# Designing a minibinder against Thalassobacter universal stress protein F

Target, universal stress protein F: MFKTVLIAVDVSEEAETQRILSAAKALTADWDCALHVINVVPSVGMAVVGSFLSDDFEARSKEAAHVQLMEAIADANLNARTHVLTGKVYDMILTEAEALGADLILVGSHQPELQDFLLGANAARIVRHAKASVLVLRD

Starting minibinder: HSVVREGDIIYIDLPGMTSPEEALRIVKEGFPEDVKELEVVLRESVAMKLAKEIFELAAESGKKLNLIVDSYERLRRHQ

Folding the sequences together gives this model.
Amino acid sequence: MFKTVLIAVDVSEEAETQRILSAAKALTADWDCALHVINVVPSVGMAVVGSFLSDDFEARSKEAAHVQLMEAIADANLNARTHVLTGKVYDMILTEAEALGADLILVGSHQPELQDFLLGANAARIVRHAKASVLVLRD
Amino acid sequence: HSVVREGDIIYIDLPGMTSPEEALRIVKEGFPEDVKELEVVLRESVAMKLAKEIFELAAESGKKLNLIVDSYERLRRHQ
């Protein structure tokens, strides 16, 4: 059956994160599988003074995301390993899924009501390109 | 419901109120031997038990599954 499940969240979207983690918990409740939760922090590619400012900002952004991720997992009472990566969201999710050997990826497809046909571009790219099976939770 | 084949992919759109038994029957019929991938749209927000059964069926059949759960959560208040 499935052995390794990667769950992608955006911890800044608290309600969506909890819905995704709850769904993952329900989906995998009696599967003997490893759960991994990933949050991707955007890379800072700005022309700031010196590269050290970019490095410090990324480190603090990753630390904040890591704290939020640990809180979200605790709130959901989920047993999973955590990953915080920097980069383009769909690309980092696909890369990490391959690195972990994930056979299932769970993602959200959050779309504000005002922009209802901008299909979640990350979810669409993951569905199109993943070797793993994909669950998309669309709100 | 609708079932559409495009190349190696079968697309199944299941309306809301589809019973779990009916959903599984339709999905089973969507896995002919020459299809490698199934894409299923499920219109129920609380259907994780059904989603689990569909994923298990796909895994047992050796097929890749993309399952989209379109819960119609947009019918609830959107903040």
């Amino acid at each position: 059956m499935f052995k390794t499940v990667l769950i992608a969240v955006d911890v800044s979207e608290e309600a969506e994160t909890q819905r995704i983690l709850s769904a993952a918990k329900a989906l995998t409740a009696d599967w003997d599988c490893a759960l991994h939760v990933i949050n991707v922090v955007p890379s800072v590619g700005m022309a700031v003074v010196g590269s050290f400012l970019s490095d410090d900002f990324e480190a603090r952004s990753k630390e904040a995301a890591h704290v939020q991720l640990m809180e979200a997992i605790a709130d959901a009472n989920l047993n999973a390993r955590t990953h915080v990566l920097t980069g383009k969201v769909y690309d980092m999710i696909l890369t990490e899924a391959e690195a972990l050997g994930a056979d299932l990826i769970l993602v959200g497809s959050h779309q504000p009501e005002l922009q209802d046909f901008l299909l979640g571009a990350n979810a669409a790219r993951i569905v199109r390109h993943a070797k793993a099976s994909v669950l998309v939770l669309r709100d | 419901h609708s079932v559409v084949r495009e190349g190696d992919i079968i697309y199944i759109d299941l309306p809301g109120m589809t019973s779990p038994e009916e959903a599984l029957r339709i999905v089973k019929e969507g896995f002919p031997e020459d299809v490698k991938e199934l894409e299923v749209v499920l219109r129920e927000s609380v259907a994780m038990k059904l989603a689990k059964e569909i994923f298990e069926l796909a895994a047992e059949s050796g097929k890749k599954l993309n399952l989209i759960v379109d819960s119609y959560e947009r019918l609830r208040r959107h903040q």

All structures and binding effects described here were computed, and none were measured.

## The helix and the pairing strand

The first variant combined Glu56Ala, Ile68Met and Ser71Pro. Glu56 had touched target Met1 and hydrogen-bonded to target Trp31, Ile68 lay against target Val136, and Ser71 hydrogen-bonded to target Arg138. Predicted binding was reduced. Those hydrogen bonds disappeared and Met68 gained nothing, but the pose also shifted, making blame hard to assign.

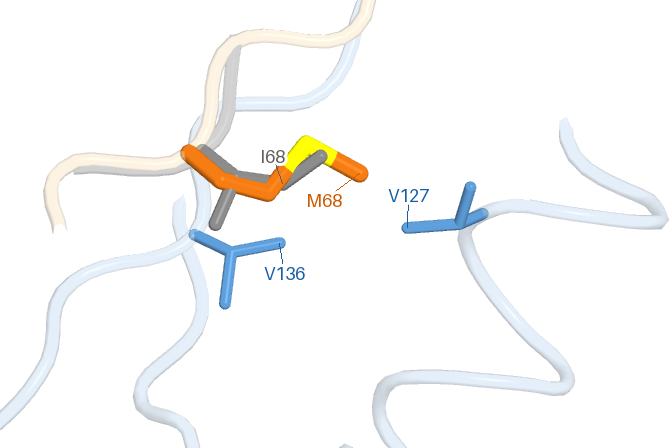
Ile68Met beside target Val127 and Val136, with the old side chain gray, the new one orange and target residues blue. The close-ups each come from a single predicted structure, whose polar contacts are dashed; the description keeps to bonds found in a majority of the models.

Next came Glu60Gln, Leu65Tyr and Glu73Met. Glu60 had grazed target Met1, Glu73 had no partner, and Leu65's backbone bonded to target Ser133 and Val134. Predicted affinity fell sharply. Tyr65 kept those bonds, and Gln60 and Met73 made no lasting contact, leaving the drop unexplained.

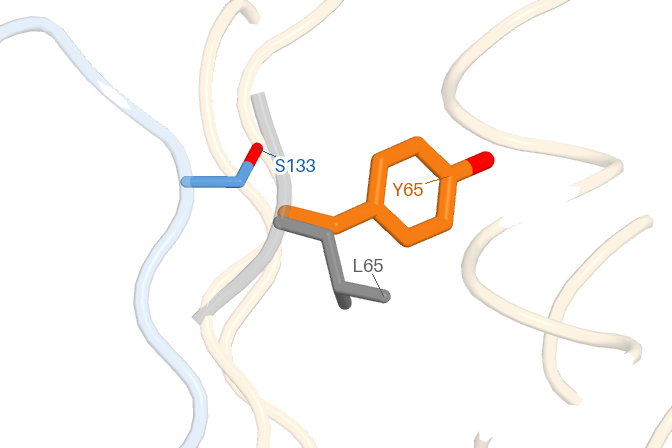
Leu65Tyr near target Ser133.

Leu65Trp was paired with Asn66Leu, at a strand position touching target Val127. This variant came out far behind in the prediction. The backbone bonds survived and Leu66 additionally reached target Val134, so extra hydrophobic contact was evidently not enough.

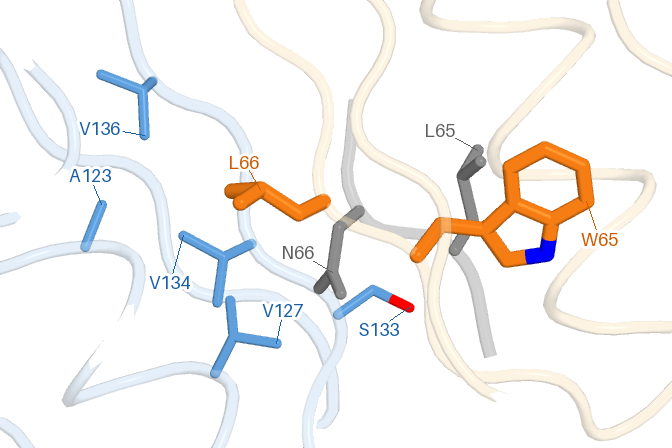
Asn66Leu and Leu65Trp near target Val127, Ser133 and Val134.

Glu56Ser and Leu65Phe revisited the helix contact with target Trp31 and the strand contact with target Ser133. The pair was predicted to bind worse. Ser56 only brushed target Met1, while Phe65 preserved the backbone bonds without adding a contact.

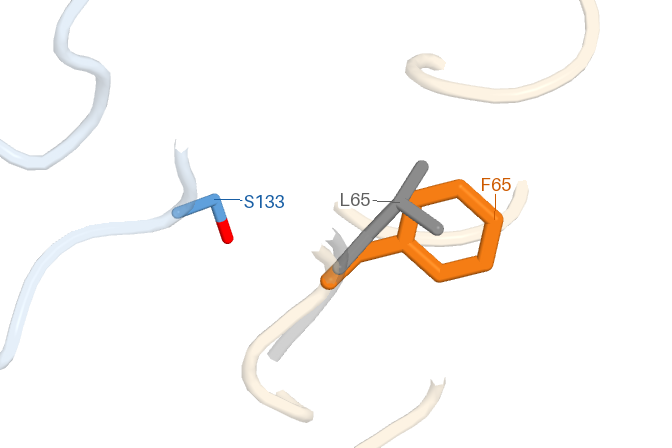
Leu65Phe near target Ser133.

Leu65Asn made that strand position polar, and Glu73Arg reversed an unpartnered loop charge. Predicted binding was greatly reduced. Arg73 sat near target Arg19, a possible repulsion. Asn65 retained the backbone bonds, so I suspect the leucine's side chain served the binder's own fold.

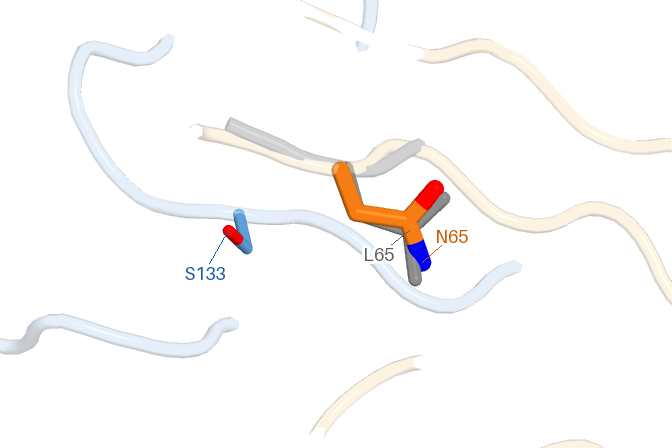
Leu65Asn near target Ser133.

## The helix end and the strand's flanks

Glu33Pro, Ala59Val and Tyr72Lys went in together. Only Ala59, on the helix, had held a steady contact, with target Phe2. Predicted affinity rose, and this variant became the current lead. Val59 reached both target Met1 and Phe2, Lys72 met target Asp139, and Pro33 made no contact. Fuller hydrophobic packing and complementary charge could both have helped.

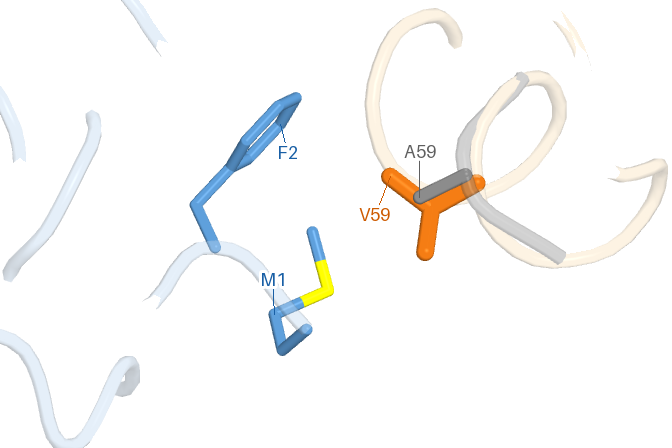
Ala59Val beside target Met1 and Phe2.

Glu39Ile, Lys64Gly and Lys72Arg followed. Glu39 had skimmed target Val127, Lys64 rested against target Lys131 and Ala132, and Lys72 touched target Asp139. The result was far inferior by the score. Gly64 and Arg72 lost their partners, the pose moved, and binder Lys52's salt bridge to target Asp30 broke. Flexible glycine may have loosened the strand.

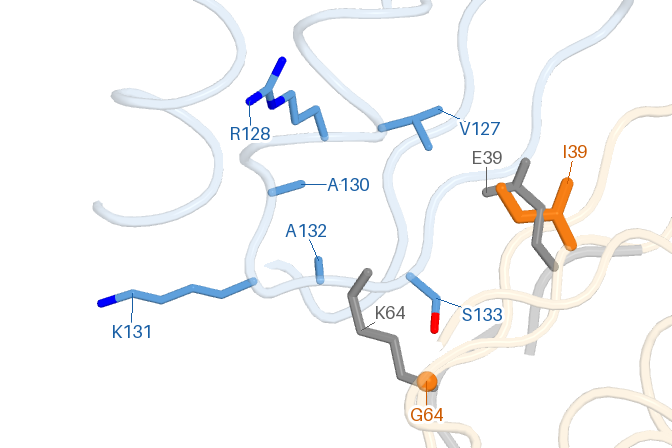
Lys64Gly and Glu39Ile near target Val127, Lys131 and Ala132.

Lys52Leu, Leu65His and Val69Trp replaced the salt bridge partner of target Asp30 and two strand residues, of which Val69 paired with target Val136 and Arg138 and touched target Leu137. The variant fell far behind in the prediction. Its placement was too uncertain to read contacts from, so lost charge pairing and crowding by tryptophan remained guesses.

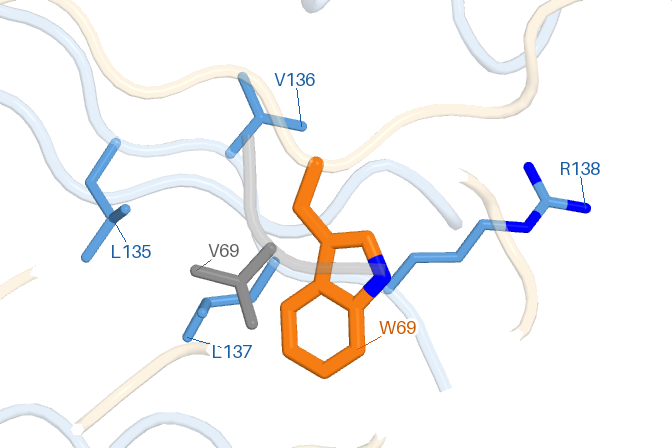
Val69Trp with target Leu135 through Arg138.

Before Ile68Thr and Ser71Gln, Ile68 had contacted target Leu119 and Val136, and Ser71 made two hydrogen bonds to target Arg138. Predicted binding was reduced. Gln71 kept only the backbone bond, and Thr68 traded target Leu119 for Arg138. A small polar side chain probably covered those hydrophobic residues less well.

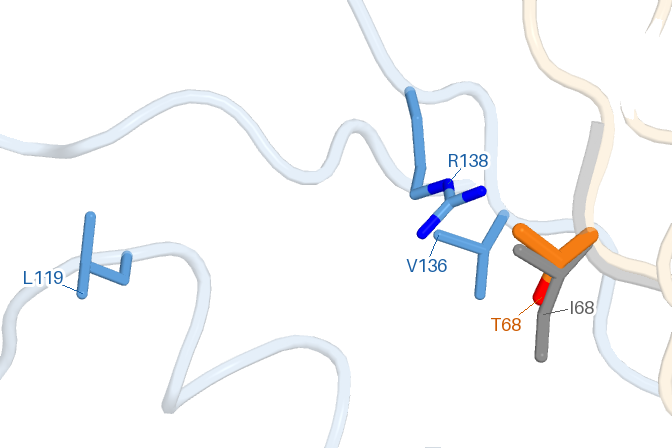
Ile68Thr among target Leu119, Val136 and Arg138.

Leu65Ile and Asn66Asp altered the stretch facing target Ser133, Val134 and Val127. Predicted affinity fell. Asp66 added a hydrogen bond to target Val134's backbone, but binder Leu67 lost touch with target Leu135. A charge beside hydrophobic residues may have been costly, as may reshaping position 65.

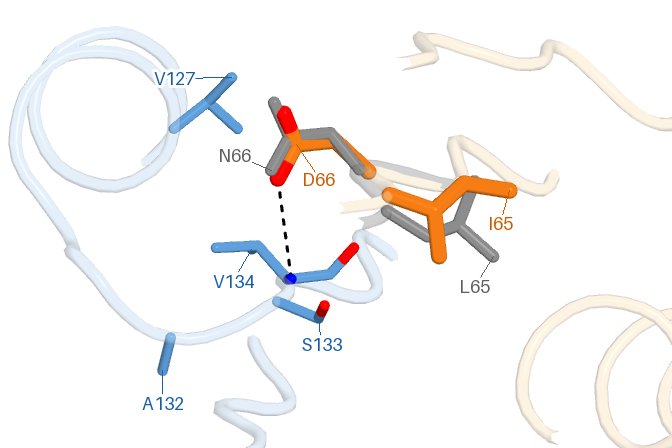
Asn66Asp and Leu65Ile near target Val127, Ser133 and Val134.

Another variant carried Met48Ile, Lys64Arg and Lys72Glu. Met48 had lain against target Ala23 and Ala26, Lys64 against target Lys131 and Ala132, and Lys72 against target Asp139. It was predicted to bind worse. Ile48 added target Leu27 and Arg64 hydrogen-bonded to the target backbone, but Glu72 lost Asp139, plausibly because like charges repel.

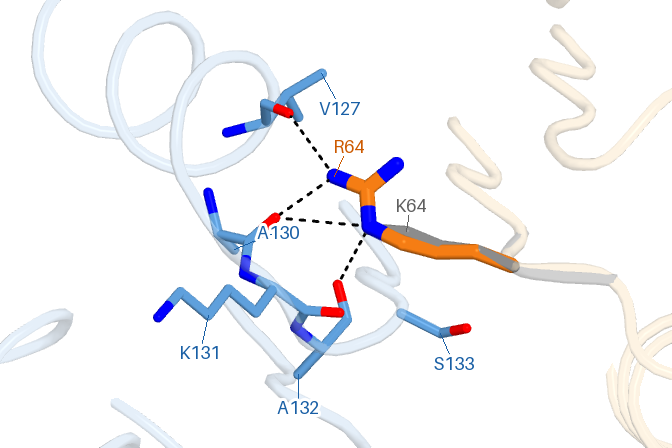
Lys64Arg near target Val127, Ala130, Lys131 and Ala132.

## The loops and their neighbors

Ile10Leu changed a residue with no target contact, while Ser71Pro again replaced the serine bonded to target Arg138. Predicted binding was improved, giving a new current lead. Pro71 nestled against Arg138 without those hydrogen bonds, binder Asp70 reached target Leu118, and binder Arg74 bonded to target Gln115's backbone. Proline may have usefully stiffened the loop. Its appearance in the first variant showed how other mutations and background can change the verdict.

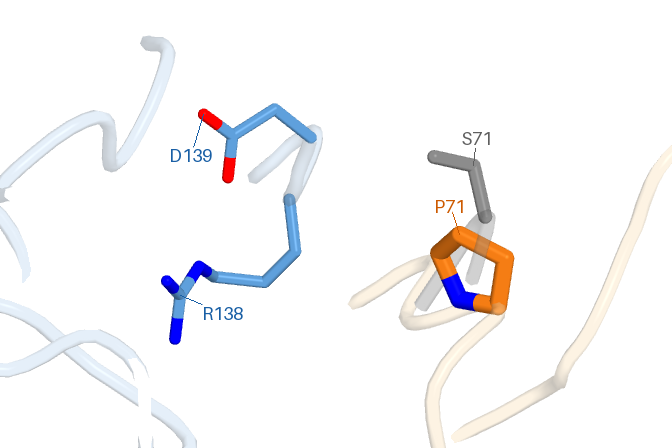
Ser71Pro beside target Arg138 and Asp139.

Val59Ala and Lys72Tyr restored two starting residues, alongside Lys64Leu. Val59 had covered target Met1 and Phe2, Lys72 by then only grazed target Asp139, and Lys64 touched target Lys131 and Ala132. This combination came out behind in the prediction. Leu64 kept its neighbors but Ala59 lost target Met1, consistent with valine fitting that patch better.

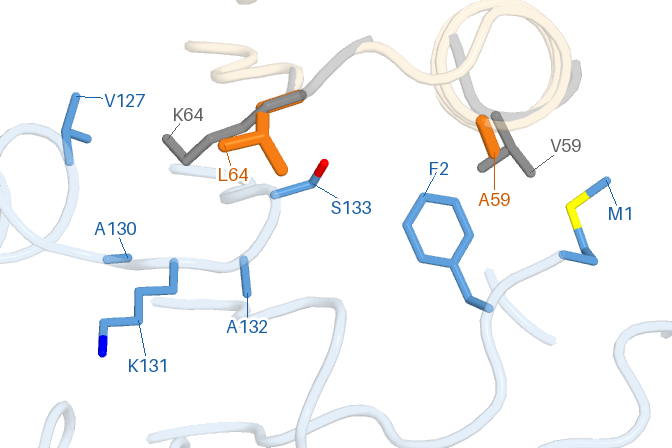
Lys64Leu near target Lys131 and Ala132, and Val59Ala near target Met1 and Phe2.

Pro32Arg, Glu44Gln and Glu73Gly changed loop residues that lacked steady target contacts. The variant was superior by the score and took over as the current lead. The replacements made no steady contacts either, though binder Asp70 regained its salt bridge to target Arg138. The effect was presumably indirect, through loop shape or reduced negative charge.

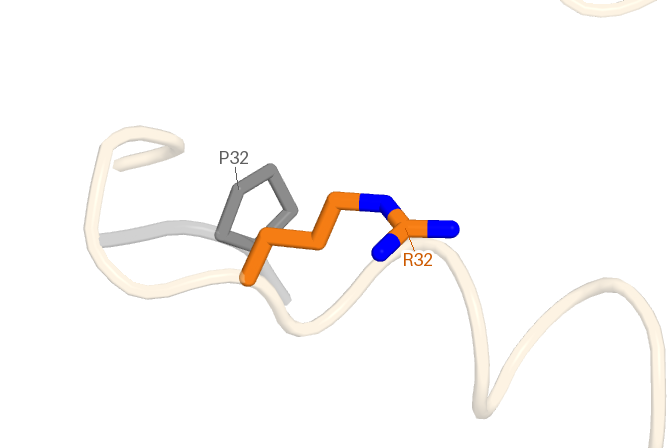
Pro32Arg, with no target residue close enough to be drawn.

## The hydrophobic patch and the charged edge

Phe55Val, Leu67Ile and Arg74Ala were tested together. Phe55 had sat among target Phe2, Trp31, Leu104, Val134 and Leu135, Leu67 touched target Leu135, and Arg74 formed salt bridges with target Glu113 and Asp116. Predicted affinity fell steeply. Ile67 preserved its contacts, but Val55 reached only target Phe2 and Trp31, and Ala74 lost both bridges. Either loss could have mattered.

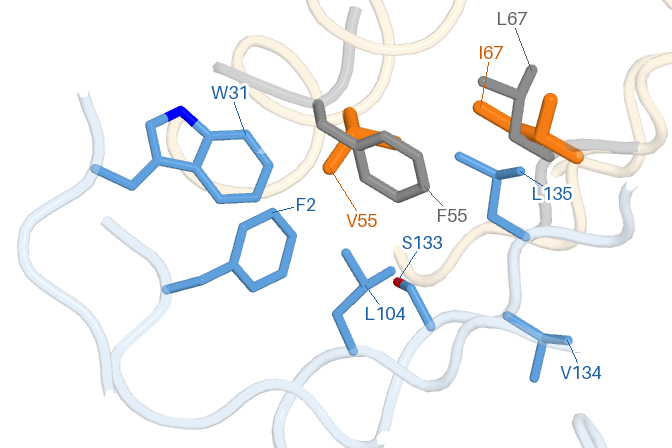
Phe55Val and Leu67Ile near target Phe2, Trp31, Val134 and Leu135.

Phe55Leu altered the same patch, together with Lys64Arg, where lysine had hydrogen-bonded to target Ala130's backbone. Predicted binding was essentially unchanged, and the current lead stayed. Leu55 touched target Phe2, Leu27 and Trp31, and Arg64 added a bond to target Ala132. Either leucine sufficed or arginine offset its cost.

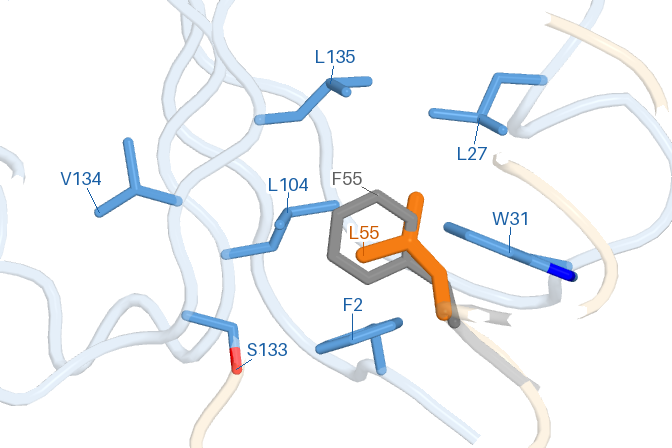
Phe55Leu among target Phe2, Leu27, Trp31 and Leu135.

Glu56Pro and Leu67Phe replaced residues touching target Met1 and Trp31, and target Leu135, respectively. The variant came out about level in the prediction and was not kept. Pro56 lost Trp31, suggesting that hydrogen bond was dispensable here. Phe67 maintained the strand pairing, and binder Met48 gained target Leu135 and Leu137, perhaps compensating.

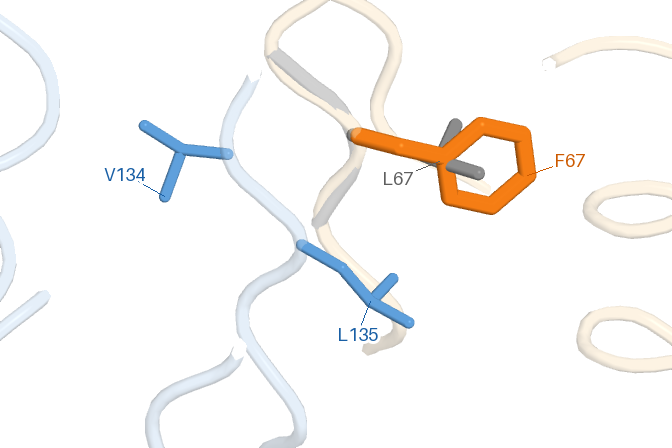
Leu67Phe beside target Val134 and Leu135.

Lys52Arg, Phe55Met and Arg74Leu changed the salt bridge to target Asp30, the ring in the hydrophobic patch, and the bridges to target Glu113 and Asp116. Predicted binding was reduced. Arg52 kept its bridge and Met55 touched more of the patch than leucine had, but Leu74 could not pair with the acids, making it the likeliest suspect.

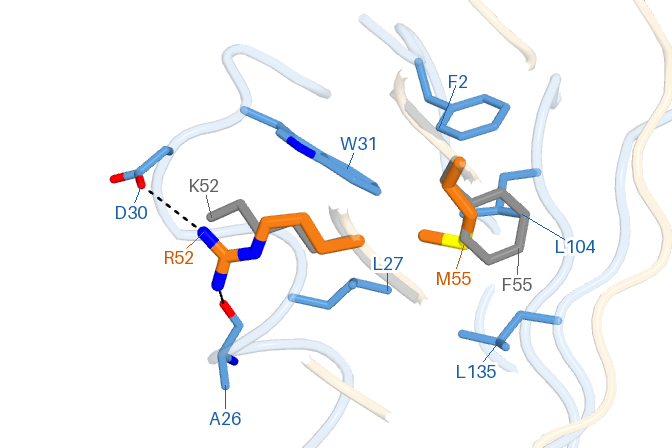
Phe55Met and Lys52Arg near target Phe2, Leu27, Asp30 and Trp31.

## What this target wants

The best design carried Ile10Leu, Pro32Arg, Glu33Pro, Glu44Gln, Ala59Val, Ser71Pro, Tyr72Lys and Glu73Gly. It was predicted to bind far better than the start, with a confidently modelled interface.

Final sequence: HSVVREGDILYIDLPGMTSPEEALRIVKEGFRPDVKELEVVLRQSVAMKLAKEIFELAVESGKKLNLIVDPKGRLRRHQ

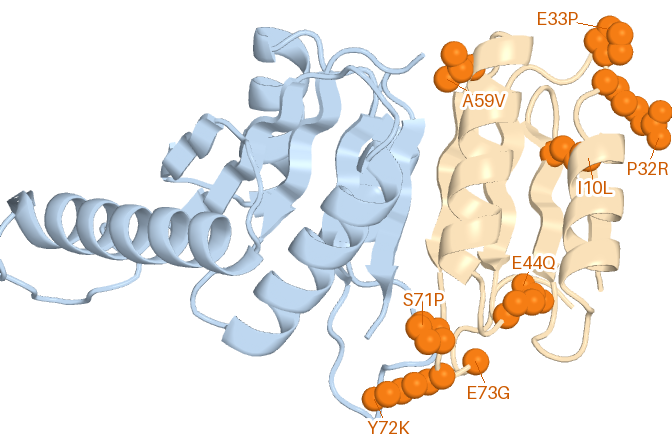
The final complex, with the target pale blue, the binder pale orange and side chains differing from the start as orange spheres.

No mutation was tested alone, so these preferences are inferences. The predictions favor a binder strand whose residues 65, 67 and 69 pair with the backbone of target Val134 through Arg138, with leucine at 65 and hydrophobic side chains at 67 to 69. On the binder's helix, they favor Met48 against target Ala23 and Leu27, a positive residue at 52 for target Asp30, phenylalanine or possibly leucine at 55, and valine at 59 over target Met1 and Phe2.

In the binder's loop, they favor Pro71 and complementary charges: Asp70 for target Arg138, Lys72 for target Asp139, and Arg74 for target Glu113 and Asp116. They argue against glycine at 64, an acid at 72, removing the charge at 74, and replacing Leu65, since every variant that changed it was predicted to bind worse.